Student: How does an antibody grip a surface where greasy leucine, valine and phenylalanine side chains lie among charged ones? The target is a DUF4144 domain-containing protein from Thaumasiovibrio subtropicus.

Target: MIGTPQWPCILKLEGDDELLYLHDAQTFVDECKALMTTAGDRVIDSMGQSYSIDLNGEDTPILSPLKTVYTAYQLSQLIQAHEFSKAQVCLTKIQFAAVADAIAALAFSE

Starting Fv: VH: EVKLQESGPSLVKPSQTLSLTCSVTGDSGRIKILSWIRQFPGNRLEYMGFVFPGMSPDYNPSLKSRISITRDTSKNQYYLDLNSVTTEDTAVYYCANPGFAYWGQGTTVTVSS VL: DIELTQSPATLSVTPGNSVSISCRASQSLYHERYGNHLFWYQQKSHESPRLLIKYASTLASGIPSRFSGSGSGTDFTLSINSVETEDLAVYFCQQITDEGITFGGGTKLEIK

Modelled complex:
């Protein structure tokens, strides 16, 4: 990978409001094997840095940093959309002080 | 099935702290947001606050100086503390999830000398 | 906070007839992405509230189709078509926005 993301990350698939939690690089590789990714898909790390995904016809995907760096507000909006996609209720008062807090919130599942 | 259950004392003296527990059972990780709502004599409902993982609790501004909502994920329990109560805090207290599809049965708390 | 005003405060109806309950918000509840953040609840005596309607018009799971919601922005209506004796309850509207979370004062439905 050209850049080393700050784990954990989220995977945002183009056109899908449900986010995927990526604990580490191995989780990312496993998800790429299980999914049909597109050019619009993004990885966002705990610092808000976004990455494109490139497979180059190989099994080992490459993360390339993009110019876009997400703010905590933008991550809060992503979490709101994610919660709406799962429960059909959105609380716009869901707001995070930091990107890392928003990403860690996705790990809360049983 | 998801079940919410409030517990705590039914009688609290003025100036004390009201402490309640909401226990969640039957939930396979579907409830991340837990809210507290109270209902006064005469049916008026008041939102008190909610908690969400990774976020500071949200509180009703009218209660912000007196309220604390916390979570223990290992026990799947949520706690409400309301400080310095008066007789005006006499109400039925509910815990509920957002969009309020799941409500507890409610627990009646009377604040009286 | 956004104030919700329900009318009427009390409503009396013969079974089989239809009724409407009004909820008016002091500010628009419309969100361009998620729609109208207005919810309706039924509370029978000695029970906790029960969700009837989400987002002004979406019937909640397990709710009879005689219940429906309509309206947008600031003016909303809960309708009960062909009221049944089991519908005896207090009905509340609720809004959930970044301005806060508030409830209407309730409408008591009496069956005659």
């Amino acid at each position: 990978m050209i850049g080393t993301p700050q784990w954990p990350c989220i995977l945002k698939l183009e056109g899908d409001d449900e986010l995927l939690y990526l604990h580490d690089a191995q989780t990312f590789v496993d998800e790429c094997k299980a999914l049909m990714t597109t050019a619009g898909d993004r990885v966002i790390d705990s610092m808000g840095q976004s990455y494109s995904i490139d497979l180059n016809g190989e099994d080992t995907p490459i993360l390339s940093p993009l110019k876009t760096v997400y703010t905590a507000y933008q991550l809060s909006q992503l979490i709101q959309a994610h919660e709406f996609s799962k429960a059909q209720v959105c609380l716009t008062k869901i707001q995070f002080a930091a990107v890392a807090d928003a990403i860690a919130a996705l790990a809360f599942s049983e | 099935e998801v079940k919410l259950q409030e517990s705590g004392p039914s009688l609290v003296k003025p100036s004390q702290t009201l402490s309640l527990t909401c226990s969640v059972t039957g939930d396979s990780g579907r409830i991340k947001i837990l809210s507290w709502i109270r209902q006064f004599p005469g049916n008026r409902l008041e939102y008190m606050g909610f908690v969400f993982p990774g976020m500071s609790p949200d509180y009703n501004p009218s209660l912000k100086s007196r309220i604390s909502i916390t979570r223990d994920t290992s026990k799947n329990q949520y706690y409400l503390d309301l400080n310095s109560v008066t007789t005006e805090d006499t109400a039925v207290y509910y815990c509920a999830n957002p969009g309020f599809a799941y409500w507890g049965q409610g627990t009646t708390v009377t604040v009286s000398s | 906070d956004i104030e919700l005003t329900q009318s009427p405060a009390t409503l009396s109806v013969t079974p089989g007839n239809s009724v409407s309950i009004s909820c008016r918000a002091s500010q628009s509840l419309y969100h361009e992405r998620y729609g109208n953040h207005l919810f309706w609840y039924q509370q029978k005596s000695h029970e906790s509230p029960r969700l009837l309607i989400k987002y002004a018009s979406t019937l909640a799971s397990g709710i009879p189709s005689r219940f429906s919601g309509s309206g947008s922005g600031t003016d909303f209506t809960l309708s009960i078509n062909s009221v049944e004796t089991e519908d005896l309850a207090v009905y509340f509207c609720q809004q959930i926005t970044d301005e806060g979370i508030t409830f209407g004062g309730g409408t008591k439905l009496e069956i005659k």

Tutor: It has to cover nonpolar groups without stranding charges away from water. All structures and binding effects here are a model's predictions, not measurements. H: and L: mark the antibody's heavy and light chains, unprefixed residues are the target's, and numbering is sequential along each chain.

Student: Take H:D27N/H:D58G. H:D27 has no steady contact, while H:D58 in CDR-H2 forms a salt bridge with K93.

Tutor: The mutant scores far below the starting design and has no reliable pose. Losing the lysine's partner is a plausible cause, but the two swaps arrive together.

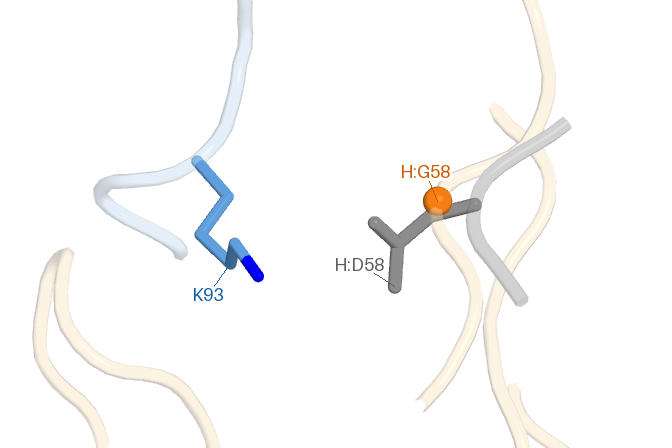
H:D58G near K93, with the old side chain gray, the new one orange and target residues blue. Each close-up shows one of several predicted models, with close polar atoms joined by dashes; some don't hold up in repeat predictions, and the text doesn't count them.

Student: And H:S28A, at a CDR-H1 serine with no lasting target contact?

Tutor: It scores about the same. Alanine makes no steady contact either, and framework H:T73 slips off F108 at no apparent cost.

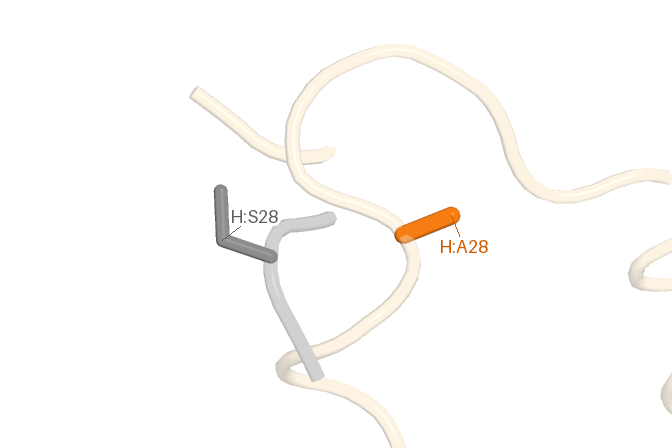
H:S28A, with the old binder laid onto the new pose and no target residue close enough to draw.

Student: What about L:N36Q? That CDR-L1 asparagine also stays clear of the target.

Tutor: The modelled interaction is essentially unchanged. The longer amide still finds no partner.

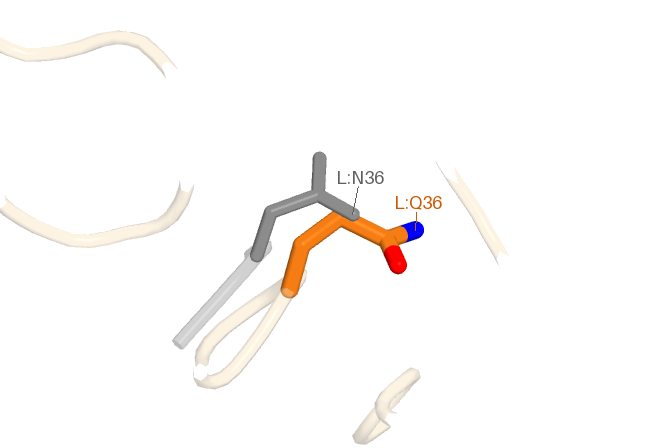
L:N36Q, with no target residue close enough to draw.

Student: L:R33K changes the CDR-L1 arginine that pairs with D17.

Tutor: It scores level with the start. Lysine keeps the salt bridge, so either positive group seems to serve.

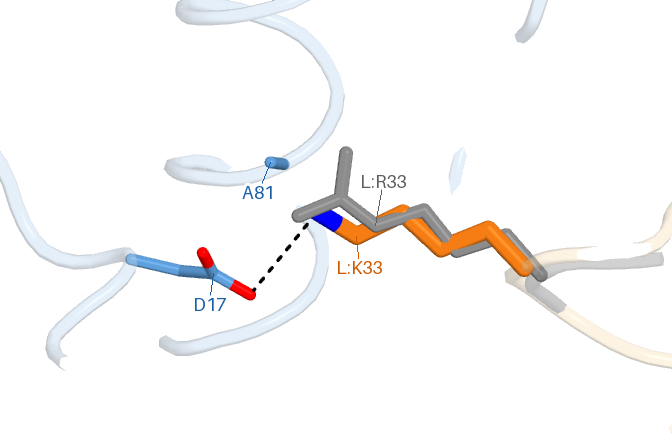
L:R33K with D17 and A81.

Student: How about H:F50R, where a CDR-H2 ring rests against L91 and K93?

Tutor: That is expected to be a far weaker binder. No pose is convincing, but a positive charge probably suits neither the leucine nor the lysine.

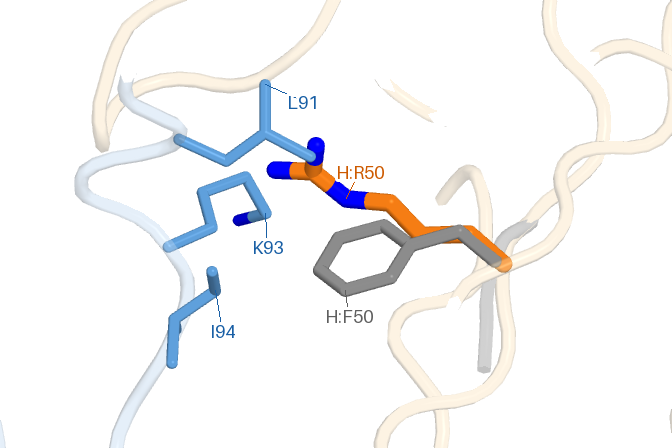
H:F50R, laid onto the earlier design's pose, with L91, K93 and I94.

Student: H:K32H/H:F50D replaces that same ring, along with a CDR-H1 lysine paired with E83.

Tutor: It scores far below the start, with no dependable pose. Aspartate might complement K93, but offers L91 little nonpolar surface. The histidine could also contribute.

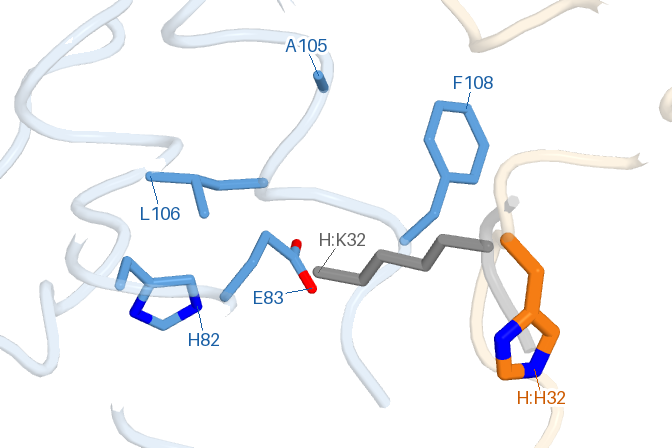
H:K32H with H82, E83, A105, L106 and F108.

Student: What does H:M55D do? This CDR-H2 methionine lies against I94 and F96.

Tutor: The modelled interaction gets far weaker and the pose becomes uncertain. A carboxylate would presumably give up its water for little return among such greasy neighbours.

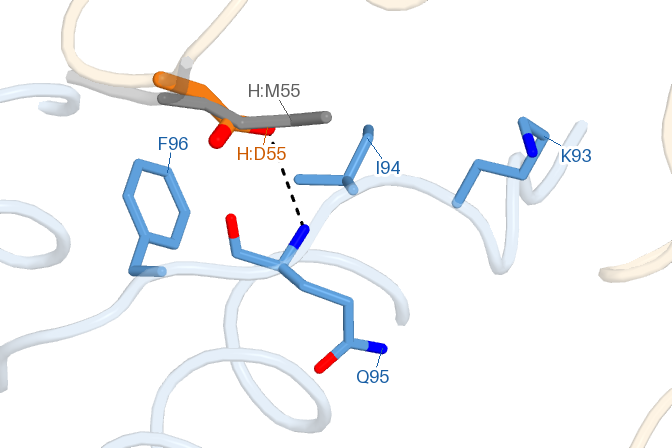
H:M55D with K93, I94, Q95 and F96.

Student: And H:K32V alone, replacing the partner of E83?

Tutor: It scores about even. Valine loses the salt bridge and only grazes F108, so that ion pair looks dispensable. This points suspicion toward H:F50D in the earlier pair, though histidine is never tested alone.

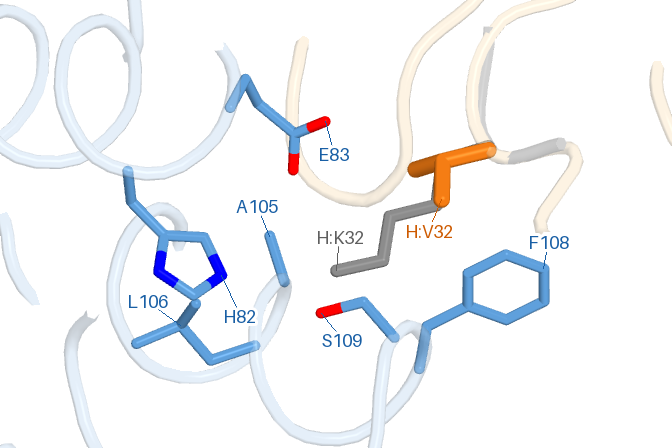
H:K32V with H82, E83, A105, L106, F108 and S109.

Student: H:D58V changes just the aspartate that pairs with K93.

Tutor: This is expected to be a much weaker binder, and it has no trustworthy pose. Both glycine and valine remove the charge, suggesting that this salt bridge does matter.

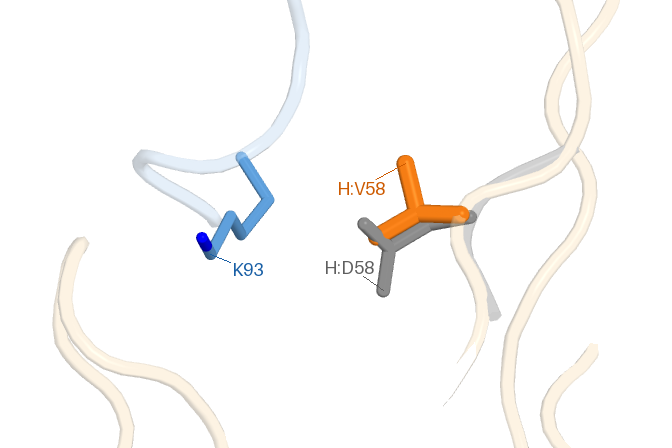
H:D58V beside K93.

Student: What of H:F50W, a different aromatic against L91 and K93?

Tutor: It scores below the start, though less drastically than the charged replacements. The pose is again unsettled. Tryptophan may preserve some nonpolar character while being too bulky.

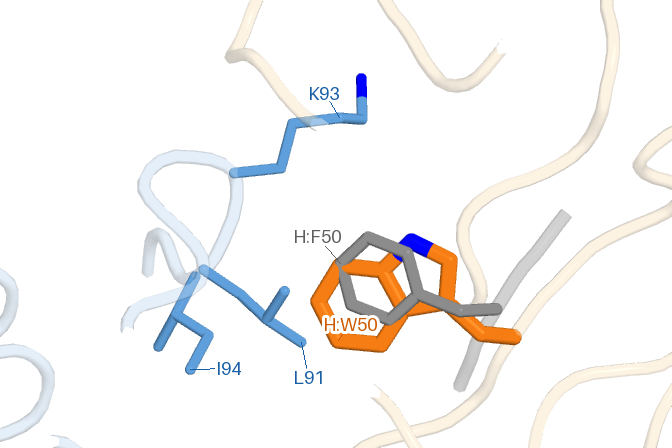
H:F50W with L91, K93 and I94.

Student: And H:M55F, replacing the methionine on I94 and F96?

Tutor: The modelled interaction gets much weaker, leaving no clear pose. Taken with aspartate, this suggests the spot needs something both nonpolar and flexible.

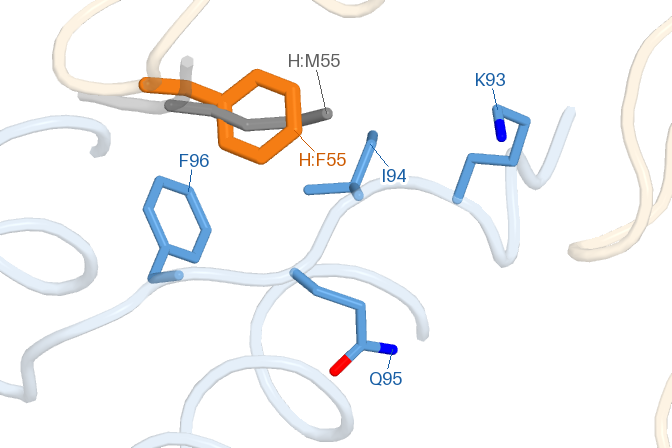
H:M55F with K93, I94, Q95 and F96.

Student: H:G99Y sits in CDR-H3, where glycine just brushes V89.

Tutor: It is expected to be a stronger binder and becomes the best design so far. Tyrosine packs against A87, V89, C90 and L91 and hydrogen-bonds to E83, apparently filling space that glycine leaves empty.

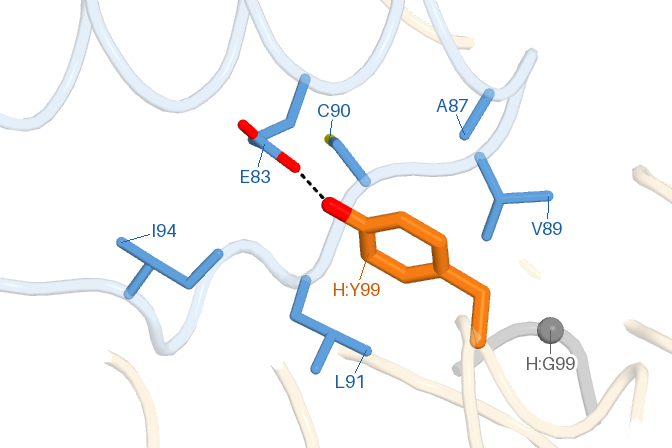
H:G99Y with E83, A87, V89, C90, L91 and I94.

Student: On that design, what about H:P98L/H:F100Y? The proline now has no steady contact, and the phenylalanine only skims L91.

Tutor: The pair scores above the best design so far and is kept. H:Y100 rests on A87, H:L98 makes no stable contact, and H:Y99 loses its hydrogen bond to E83. New packing or an altered loop shape could explain the gain, but neither swap can take the credit alone.

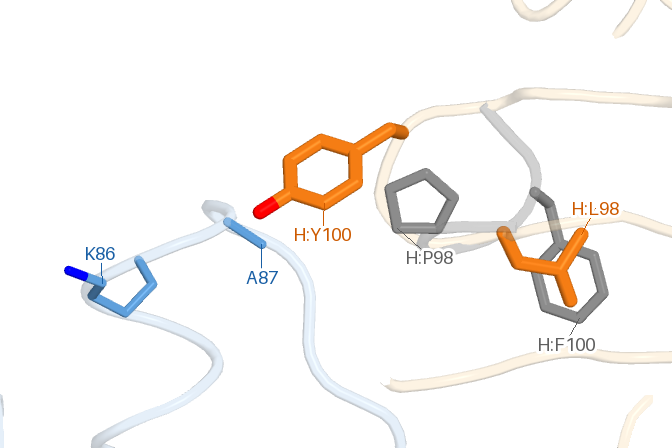
H:P98L/H:F100Y, with the old binder laid onto the new pose, near K86 and A87.

Student: H:Y99G then takes off the ring lying against E83, A87, V89, C90 and L91.

Tutor: It scores far below the best design so far. Glycine is left grazing V89, which suggests the ring's packing matters even without its hydrogen bond.

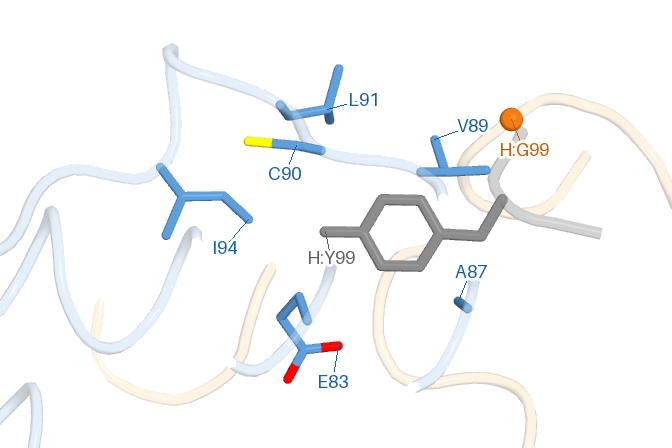
H:Y99G with E83, A87, V89, C90, L91 and I94.

Student: How does L:Y34D fare? This CDR-L1 tyrosine hydrogen-bonds to the A81 backbone and touches F84, C90 and T92.

Tutor: The modelled interaction gets far weaker. Aspartate keeps only F84, and the nearby L:R33 loses its bridge to D17. Despite new contacts elsewhere, a short acid seems unable to replace the ring's reach and coverage.

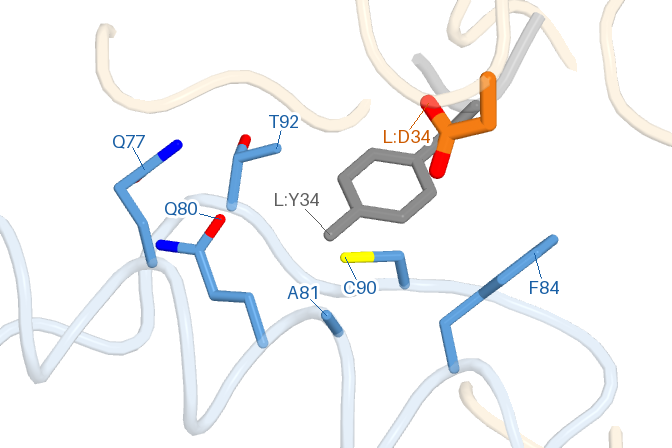
L:Y34D with Q77, Q80, A81, F84, C90 and T92.

Student: And H:I33F, at the CDR-H1 isoleucine against L91?

Tutor: It scores above the best design so far and is carried forward. Phenylalanine touches the same leucine, while H:Y99 loses C90. The ring may cover L91 more snugly, but the contacts alone don't explain the gain.

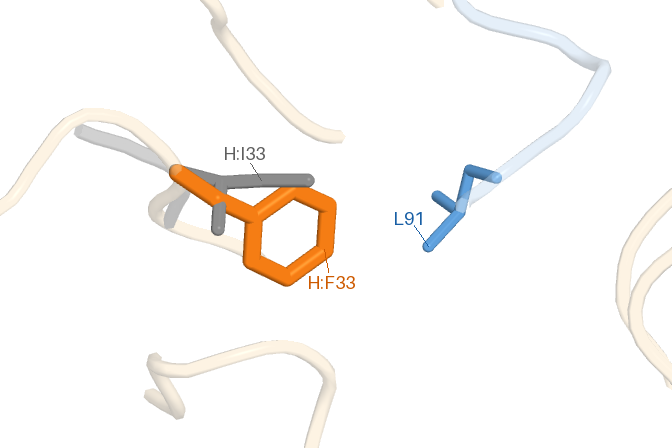
H:I33F beside L91.

Student: What happens with H:Y99D? The tyrosine now meets E83, A87, V89, L91 and I94.

Tutor: That is expected to be a weaker binder. Aspartate holds A87 and V89 but loses L91 and I94, and brings a negative charge close to E83. Both effects probably hurt.

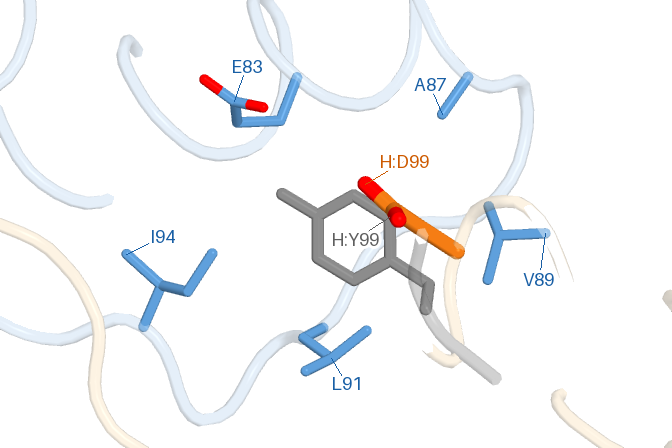
H:Y99D with E83, A87, V89, L91 and I94.

Student: H:Y99R/L:Y34F changes that tyrosine and the one that bonds to the A81 backbone and lies on F84 and C90.

Tutor: It scores far below the best design so far. Arginine forms salt bridges with E83 and E110 and adds backbone hydrogen bonds, but no longer reaches I94. Phenylalanine packs on A81, F84, C90 and T92 without the hydrogen bond. The cost of burying a charge or losing the hydroxyl might outweigh the new bonds, but the two swaps cannot be separated.

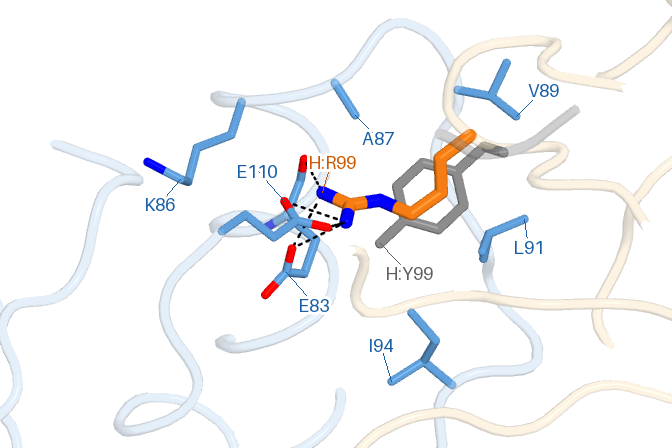
H:Y99R with E83, K86, A87, V89, L91, I94 and E110.

Student: Which design comes out best overall?

Tutor: The one carrying H:I33F/H:P98L/H:G99Y/H:F100Y. It is expected to be a far stronger binder than the start, and its interface is predicted with confidence.

Final Fv: VH: EVKLQESGPSLVKPSQTLSLTCSVTGDSGRIKFLSWIRQFPGNRLEYMGFVFPGMSPDYNPSLKSRISITRDTSKNQYYLDLNSVTTEDTAVYYCANLYYAYWGQGTTVTVSS VL: DIELTQSPATLSVTPGNSVSISCRASQSLYHERYGNHLFWYQQKSHESPRLLIKYASTLASGIPSRFSGSGSGTDFTLSINSVETEDLAVYFCQQITDEGITFGGGTKLEIK

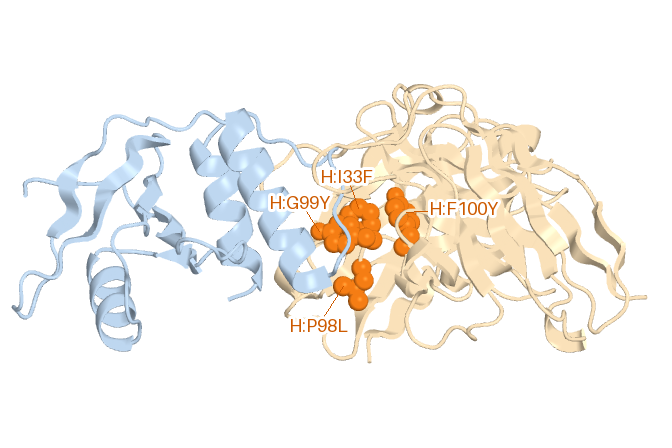
The final complex, with the target pale blue, the binder pale orange and side chains that differ from the start as orange spheres.

Student: So what does this target want from a binder?

Tutor: The predictions favor well-fitted nonpolar cover around V89, L91, I94 and F96. That means tyrosine at H:99, phenylalanine at H:33 and H:50, and flexible methionine at H:55. They also favor aspartate at H:58 for K93, and tyrosine at L:34 for F84 and the A81 backbone. H:L98 and H:Y100 are supported only as a pair. L:Y55 against F84 and V89, and H:F52 against I94 and F96, also line the interface but are untested.

There is latitude at H:28, H:32 and L:36, and L:33 accepts lysine or arginine. The predictions argue against charges in place of the nonpolar contacts, bulkier rings at H:50 or H:55, glycine at H:99, and leaving K93 without its acid.